Side-chain replacements in an antibody Fv against a CYTH domain-containing protein

A loop lysine, paired with acidic side chains of the antibody, marked this site on the CYTH domain-containing protein of a Caldilineaceae bacterium. The site also took in serine-bearing strands and a phenylalanine-proline stretch near the end of the chain. All structures and binding effects described here were computed, and none was tested experimentally.

Target sequence: MASSAYEVEIRFRVDNEEAAYVLLPFLAESLRAPTTWSTDILGRQLYAAGELLRIGRVSTPDGVRLFLGAKGPDVGRFANIRQEWGEEITNGATDSAILARMGIAGDFASGQAVEEALAAAGHQPFMSFSGVDRLGFYAPLDLHTKISRCPKIVGDGVLVELELAADSVAAAQAAEAKLRAIAQEYGITERLFREEPPTLLFRHTFPAEA

Starting Fv: VH: QVQLQESGPGLVKPSETLSLTCTVSGFSVSDYNWHWVRQAPGKGLEWLGVIYPSGSTHYNTPFTSRLTISVDTSKNQFSLKLSSVTAADTAVYYCARDDNGFIDHWGQGTLVTVSS VL: EIVLTQSPDFQSVTPKEKVTITCRASQSIELELHWYQQKPDQSPKLLIKHAFLLLSGIPSRFSGSGSGTDFTLTINSLEAEDAATYYCQQDVSTELTFGQGTKLEIK

Backbone model:
């Protein structure tokens, strides 16, 4: 595997960014400049099996950068805990762990070629969304922070996500306990929900099936 | 390759029901959301409604009392019925696929004229 | 209902010129704004999704920009074949809406 890292996340929704800063004052000093993005979720069968496959596109002053992402099934109870892989594919892919995991051999000279190979293997886009993220890191808690504006997920509100990384299942369980303690300290436990952005997107896209 | 083809009568009398069928090839109607959009001569695009894989629907507000969209999975088709038509319902009617949260495939369109 | 208002309604254009079409949403839709081209007697064709993403096979002279409520479609060096009506569309709400259209004609 190109990566064995686990992400451990909790999240909640607020009406606006000011409300997030009132609840979590460290967000104001941790968050950085906004990032504009568009994401396709690929492979409806993978999604149904509890996995995630996606292509993210980020607008930058120098053009659009493409990222291939994959996540294993959620094994968390309080937080979402997933094994995660990420690869930049703007200029193609060589020795891709994600493509190898999907049974796709060979090298690809462009991001478009990677997309076409995934589609040919049955992993077509089936839902899509866009938004603006502010990412951050709060060193005192070793905490990755994110605020997202994403109409298909939270309407006119704001999604707040807090993440710890882990390099093993045991470390991921310890990170989950730490996030529970943070949620209790800042009084946000009752605001949390387990539904992830792809789950909320599915409900938006296919409301009669959710 | 996904293809969408509208079919149905091109002429409908006032007060009667306009009925169209969209035949889908290349994909199953059960896998996507499907739309009807119309365009009166010389006018813009007007969204009518959507049907989801479950058979549930959502209609543009002005049409909720007159519009029915349905799906026939055995024929890989979905259909439009618009009741109590008037001359204002004269338009080209398009069926369309909702893939990735936007309309990426359109039928050729079929003109329906409402006249006595 | 989210209303999309395009400007101009009509523009007479000369080949090789830069053409700009705008779309304004009645409320913020962030990047959920898509552009379609409809040539005479044809079905609409998706050009740009999510405000800035050019679809495969669409000429690079087309570009899109904007976020929130104000969006722009640009044709950097117009070709005769670009004479068409252009529509913006949003999918934030379950009731999809289109702009009223902008018709481009060759002088």
């Amino acid at each position: 595997m190109a990566s064995s890292a686990y992400e451990v996340e909790i999240r909640f929704r607020v009406d606006n960014e000011e409300a997030a800063y009132v609840l979590l004052p460290f967000l104001a000093e941790s968050l950085r400049a906004p990032t504009t993005w568009s994401t396709d979720i690929l492979g409806r069968q993978l999604y149904a099996a509890g996995e995630l496959l996606r292509i993210g596109r980020v607008s930058t002053p120098d053009g659009v950068r493409l990222f291939l992402g994959a996540k294993g099934p959620d094994v968390g109870r309080f937080a979402n805990i997933r094994q995660e892989w990420g690869e930049e594919i703007t200029n193609g892919a060589t020795d891709s762990a994600i493509l190898a995991r999907m049974g796709i051999a060979g090298d690809f000279a462009s991001g478009q070629a990677v997309e076409e190979a995934l589609a040919a293997a049955g992993h077509q886009p089936f839902m899509s969304f866009s938004g603006v993220d502010r990412l951050g890191f709060y060193a005192p808690l070793d905490l990755h922070t994110k605020i997202s504006r994403c109409p298909k997920i939270v309407g006119d509100g704001v999604l707040v996500e807090l993440e710890l990384a882990a390099d093993s299942v045991a470390a991921a369980q310890a990170a989950e306990a730490k996030l529970r303690a943070i949620a209790q300290e800042y009084g946000i436990t009752e605001r949390l929900f387990r539904e992830e952005p792809p789950t909320l997107l599915f409900r938006h896209t296919f409301p009669a099936e959710a | 390759q996904v293809q969408l083809q509208e079919s149905g009568p091109g002429l409908v009398k006032p007060s009667e029901t306009l009925s169209l069928t969209c035949t889908v090839s290349g994909f199953s109607v059960s896998d996507y959301n499907w739309h009807w959009v119309r365009q009166a001569p010389g006018k813009g695009l007007e969204w009518l409604g959507v049907i989801y894989p479950s058979g549930s629907t959502h209609y543009n507000t002005p049409f909720t009392s007159r519009l029915t969209i349905s799906v026939d999975t055995s024929k890989n088709q979905f259909s439009l019925k618009l009741s109590s038509v008037t001359a204002a319902d004269t338009a080209v009617y398009y069926c369309a696929r909702d893939d990735n949260g936007f309309i990426d495939h359109w039928g050729q369109g079929t003109l329906v004229t409402v006249s006595s | 209902e989210i209303v999309l208002t395009q400007s101009p309604d009509f523009q007479s254009v000369t080949p090789k010129e830069k053409v700009t079409i705008t779309c304004r949403a009645s409320q913020s839709i962030e990047l959920e704004l898509h552009w379609y081209q409809q040539k005479p007697d044809q079905s609409p064709k998706l050009l740009i999704k999510h405000a800035f993403l050019l679809l495969s096979g669409i000429p690079s002279r087309f570009s899109g920009s904007g976020s929130g409520t104000d969006f722009t479609l640009t044709i950097n060096s117009l070709e005769a074949e670009d004479a068409a009506t252009y529509y913006c569309q949003q999918d934030v709400s379950t009731e999809l809406t289109f702009g009223q259209g902008t018709k481009l004609e060759i002088k």

H: and L: mark the antibody's heavy and light chains, and residues without a prefix belong to the target. Numbering is sequential along each chain.

In the starting model, L:Glu32 and L:Asp91 formed salt bridges with that lysine, Lys152. CDR-L2 lay against the strands, while CDR-H1 and CDR-H2 met Thr205, Phe206 and Pro207. Each variant was built on and compared with the incumbent, the best design up to that point.

Variant 1. In silico, the affinity of H:F102Y declined relative to the incumbent. H:Phe102, in CDR-H3, had only grazed Ser128. Tyrosine adds a hydroxyl that can be costly to bury, but this variant could not be placed reliably, so the cause remained unclear. Phenylalanine stayed.

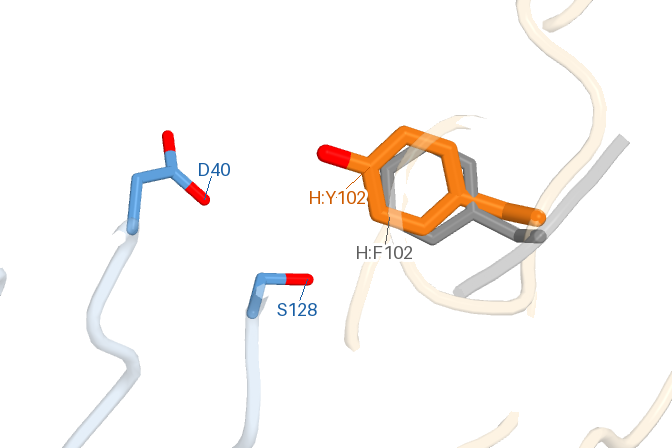
H:F102Y is shown near Asp40 and Ser128, with the old side chain gray, the new one orange and target residues blue. Each close-up shows one of several predicted models, with close polar atoms joined by dashes; the discussion ignores those that don't recur across predictions.

Variant 2. Against the target, the H:Y52S form was predicted to perform worse than the incumbent. H:Tyr52, in CDR-H2, had rested against Pro207, a common pairing of aromatic and proline rings. The serine variant gave no dependable geometry, so lost ring packing was only a plausible explanation. Tyrosine was retained.

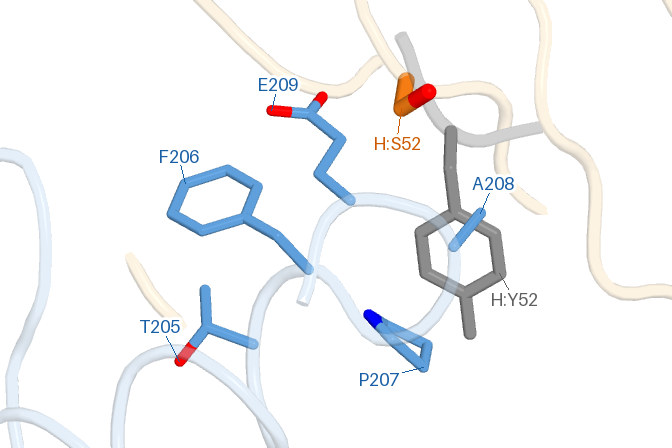
H:Y52S is shown beside the target stretch from Thr205 to Glu209.

Variant 3. Set against the incumbent, L:L53V was predicted to bind far tighter. In CDR-L2, leucine had touched Arg57 and Val64, whereas valine kept only Arg57. Elsewhere, the backbone of H:Asn100 gained a hydrogen bond to Ser128, and L:Leu31 shifted from Ser130 to Gly131. The shorter side chain may have let the Fv settle better, though the contacts hardly explained so large a gain. This variant became the incumbent.

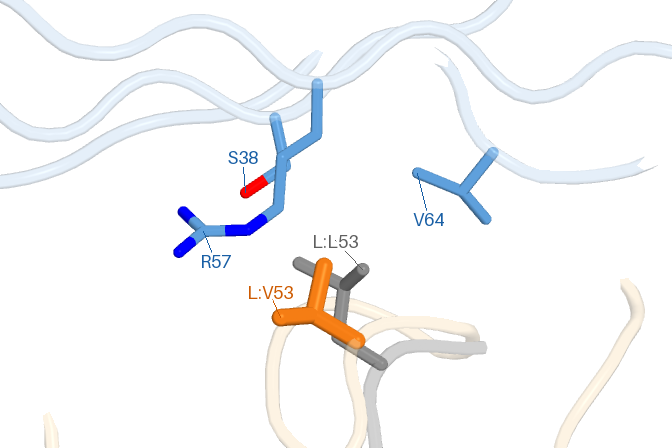
L:L53V is shown with Ser38, Arg57 and Val64.

Variant 4. L:L31A was predicted to make the Fv a better binder than the incumbent. In CDR-L1, leucine had leaned on Thr36 and Gly131. Alanine gave up that packing, but its backbone hydrogen-bonded to Ser130, and L:Phe52 gained contact with Thr36 and Val58. Less bulk probably allowed a closer approach to the strand. The replacement was carried forward.

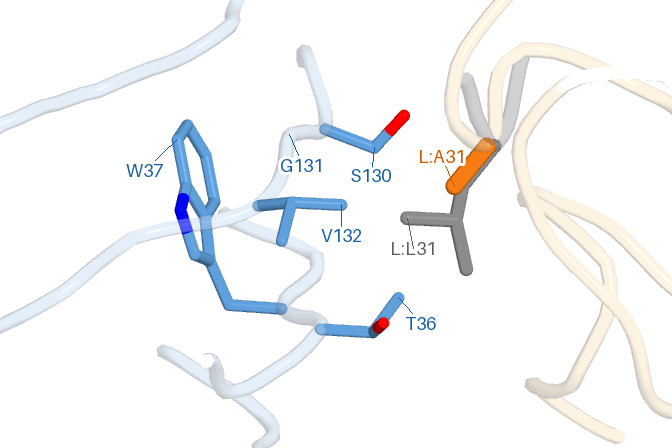
L:L31A is shown among Thr36, Trp37, Ser130, Gly131 and Val132.

Variant 5. For modelled binding, H:P53T was beneficial. Both proline and threonine at this CDR-H2 position lay against Phe206, so the contacts did not explain the improvement. Releasing proline's backbone constraint may have eased the loop's fit. Threonine joined the incumbent.

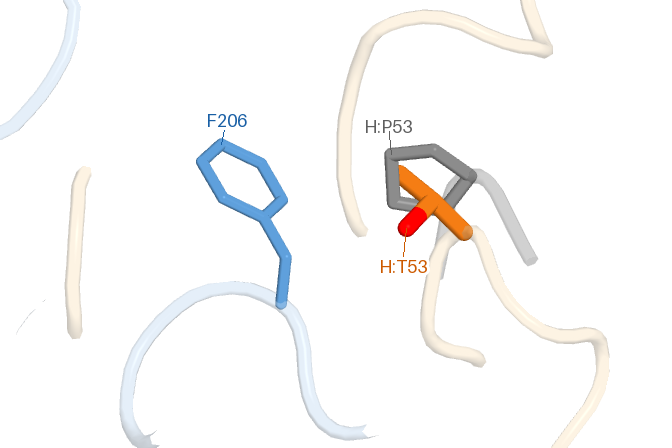
H:P53T is shown next to Phe206.

Variant 6. L:H50V amounted to a large downgrade in predicted binding. L:His50, in CDR-L2, had hydrogen-bonded to Ser38 and nestled against Ser38, Ser128, Phe129 and Ser130. Valine offers neither a flat ring nor a polar group to this hydroxyl-rich surface. That mismatch was a likely cause, although the variant's placement was uncertain. Histidine stayed.

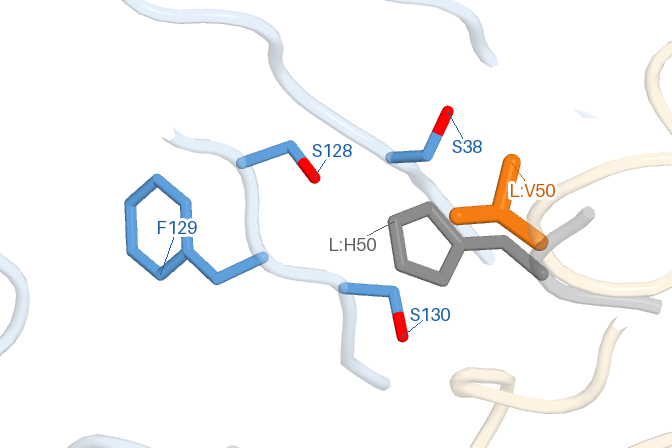
L:H50V is shown with Ser38, Ser128, Phe129 and Ser130.

Variant 7. The computed affinity of H:N33P+H:N100T+L:E95Q fell below the incumbent's. In CDR-H1, proline lost the hydrogen bond from H:Asn33 to the Thr205 backbone. In CDR-H3, H:Thr100 still bonded to Ser128 and Lys152 and reached Phe126 and Met127, but lacked asparagine's contacts with Thr205. Neither L:Glu95 nor L:Gln95, in CDR-L3, steadily engaged the target. CDR-H2 also lost contacts from Phe206 to Ala208, suggesting a loosened hold on that stretch, but no single replacement could be blamed. All three were dropped.

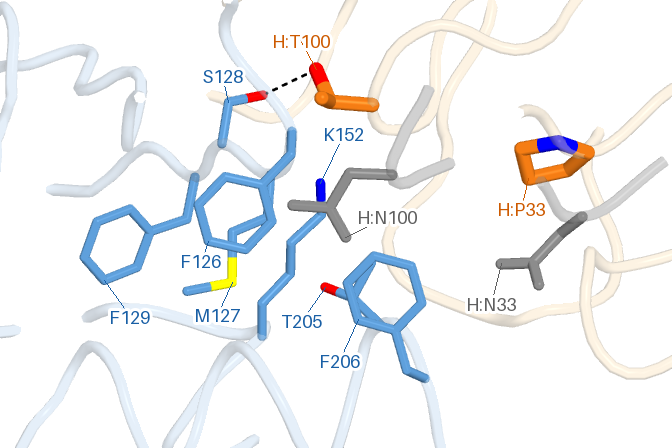
H:N100T and H:N33P are shown with Phe126, Met127, Ser128, Lys152, Thr205 and Phe206.

Variant 8. The L:K49H form performed far worse than the incumbent in the predictions. The framework residue L:Lys49 had formed a salt bridge with Asp40, despite the nearby positive charge of Arg57. Histidine, shorter and mostly neutral, scarcely reached either. H:Asn100 also traded its hydrogen bonds with Ser128, Lys152 and Thr205 for bonding to the Phe126 backbone. The lost charge pair and this rearrangement probably both mattered. Lysine was kept.

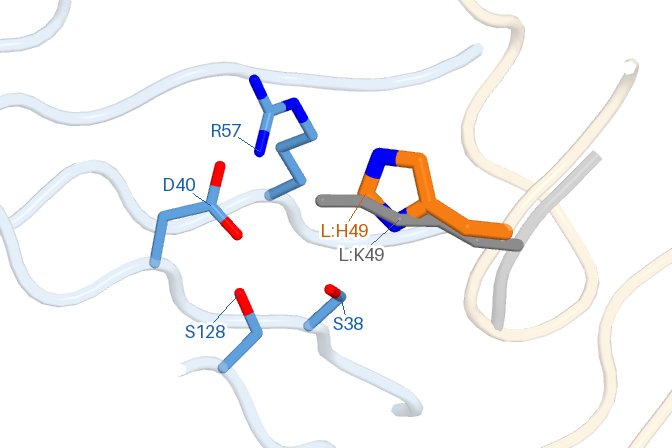
L:K49H is shown with Ser38, Asp40, Arg57 and Ser128.

Variant 9. Compared with the incumbent, L:A31Y was expected to bind far more weakly. Tyrosine hydrogen-bonded to Thr36 and pressed against Thr36 and Val132, but alanine's backbone bond to Ser130 disappeared. L:Phe52 also lost contact with Ser38 and Arg57, as did L:Glu30 with Arg149. Together with the leucine result, this suggested that bulk here held neighbouring residues off the target. Alanine remained.

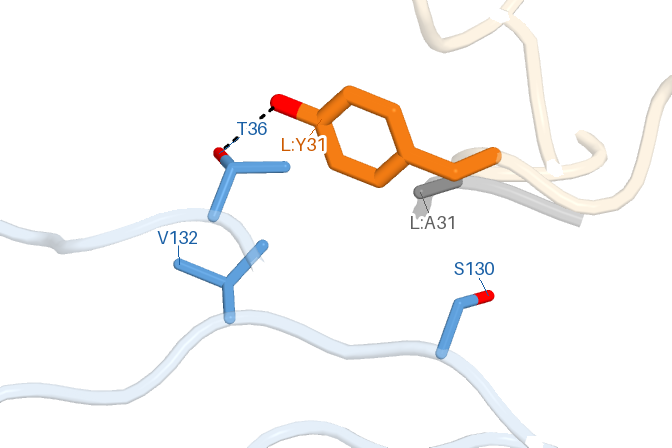
L:A31Y is shown near Thr36, Ser130 and Val132.

Variant 10. H:S56Y was predicted to leave binding about unchanged. H:Ser56, in CDR-H2, had only brushed Ala208 and Glu209, while tyrosine lay against Pro207 and Glu209. Extra packing at this apparent edge of the interface seemed to be worth little, and the incumbent stood.

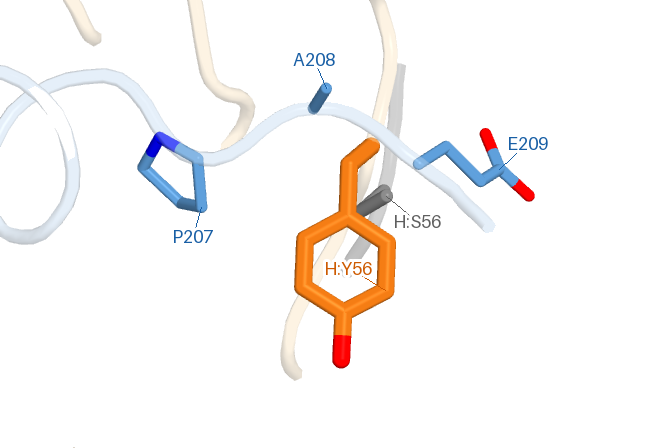
H:S56Y is shown with Pro207, Ala208 and Glu209.

Variant 11. For computed binding, H:S56F was roughly neutral. Phenylalanine leaned on Glu209, which serine had hardly reached. With or without a hydroxyl, a ring here brought no clear advantage, so serine stayed.

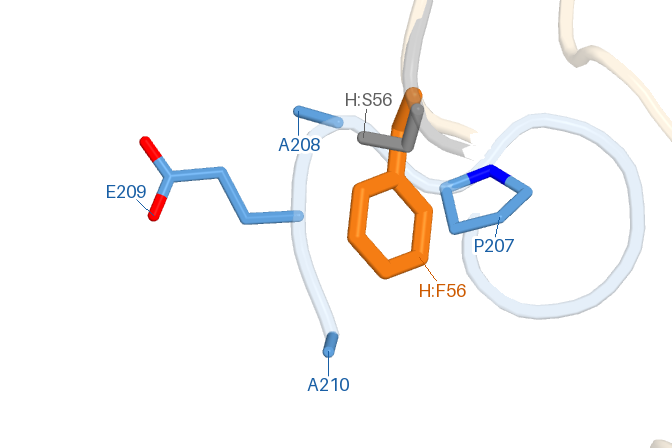
H:S56F is shown beside the target stretch from Pro207 to Ala210.

Variant 12. H:S56D counted as an essentially neutral replacement in the models. Aspartate skimmed Ala208, and H:Ser54 lost its packing against that residue. A negative charge near Glu209 carried no evident penalty, perhaps because the position was open to solvent. The incumbent was retained.

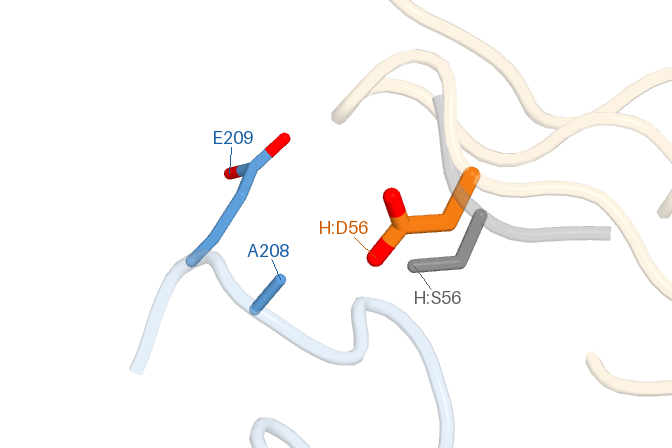
H:S56D is shown with Ala208 and Glu209.

Variant 13. In silico, the affinity of L:E30N+L:K49R+L:H50D dropped far below the incumbent's. L:Asn30, in CDR-L1, preserved packing with Arg149 and Pro151, and L:Arg49 preserved the Asp40 salt bridge, still close to Arg57. L:Asp50 kept the Ser38 hydrogen bond but no longer covered Ser128 or Phe129. H:Asn100 shifted toward Pro125 and Met127, losing its bonds to Lys152 and Thr205. Removal of the histidine ring was a plausible contributor, as in variant 6, but was not isolated here. None of the replacements was kept.

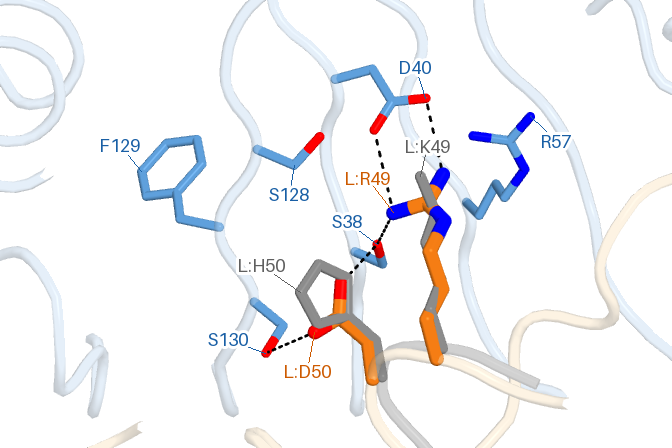
L:H50D and L:K49R are shown with Ser38, Asp40, Arg57, Ser128, Phe129 and Ser130.

Variant 14. The H:S54Y+H:D99F+H:N100T form was predicted to perform better than the incumbent. In CDR-H3, H:Asp99 had made only glancing contact with Ser128, whereas phenylalanine spread across Pro125, Phe126, Met127 and Ser128. H:Thr100 maintained the hydrogen bonds with Ser128, Lys152 and Thr205. In CDR-H2, H:Tyr54 gave up serine's bond to the Pro207 backbone and its Ala208 contact, taking over Phe206 from H:Thr53. H:Phe102 also gained packing against Ser128, and L:Asp91 against Lys152. Covering nonpolar surface with aromatic rings may have helped, but the credit belonged to the set, and all three were carried forward.

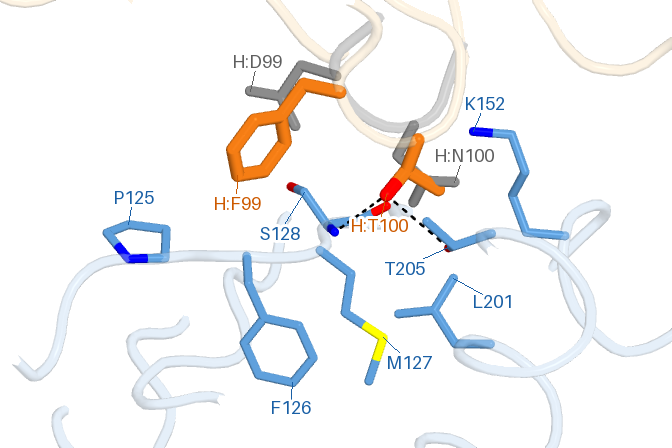
H:N100T and H:D99F are shown with Pro125, Phe126, Met127, Ser128, Lys152 and Thr205.

Variant 14 was the best design overall, with predicted binding far better than the start. It carried H:P53T+H:S54Y+H:D99F+H:N100T+L:L31A+L:L53V, and its interface was modelled with confidence.

Final Fv: VH: QVQLQESGPGLVKPSETLSLTCTVSGFSVSDYNWHWVRQAPGKGLEWLGVIYTYGSTHYNTPFTSRLTISVDTSKNQFSLKLSSVTAADTAVYYCARDFTGFIDHWGQGTLVTVSS VL: EIVLTQSPDFQSVTPKEKVTITCRASQSIEAELHWYQQKPDQSPKLLIKHAFVLLSGIPSRFSGSGSGTDFTLTINSLEAEDAATYYCQQDVSTELTFGQGTKLEIK

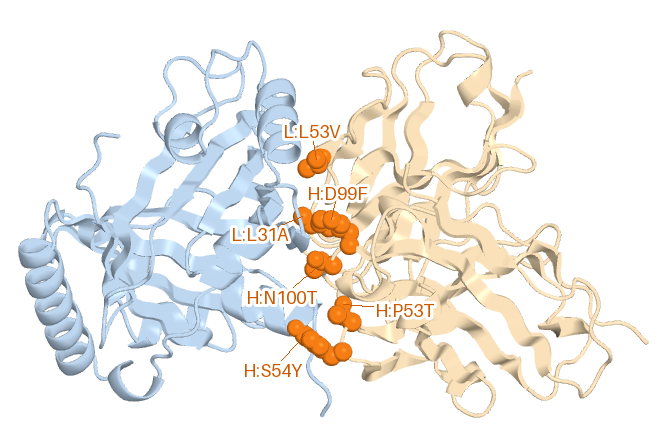
The final complex is shown with the target pale blue, the binder pale orange and side chains that differ from the start as orange spheres.

The predictions favored a binder with a polar core: the ring of L:His50 against Ser38 and the Ser128 strand, and the long, positive L:Lys49 reaching Asp40. Acidic L:Glu32 and L:Asp91 paired with Lys152, though neither was varied. Around that core, smaller side chains were preferred, as L:Ala31 and L:Val53, while L:Phe52 packed broadly across the strands.

On the heavy chain, the predictions favored keeping aromatic H:Tyr52 on Pro207 and H:Phe102 without a hydroxyl, and preferred H:Thr53 to proline. H:Phe99 along Pro125 to Ser128, H:Tyr54 on Phe206 and hydrogen-bonding H:Thr100 were supported as a group, while H:Ser56 tolerated every replacement tried without benefit. The clearest changes to avoid were adding bulk at L:Ala31, losing the salt bridge from L:Lys49 and removing the polar ring of L:His50.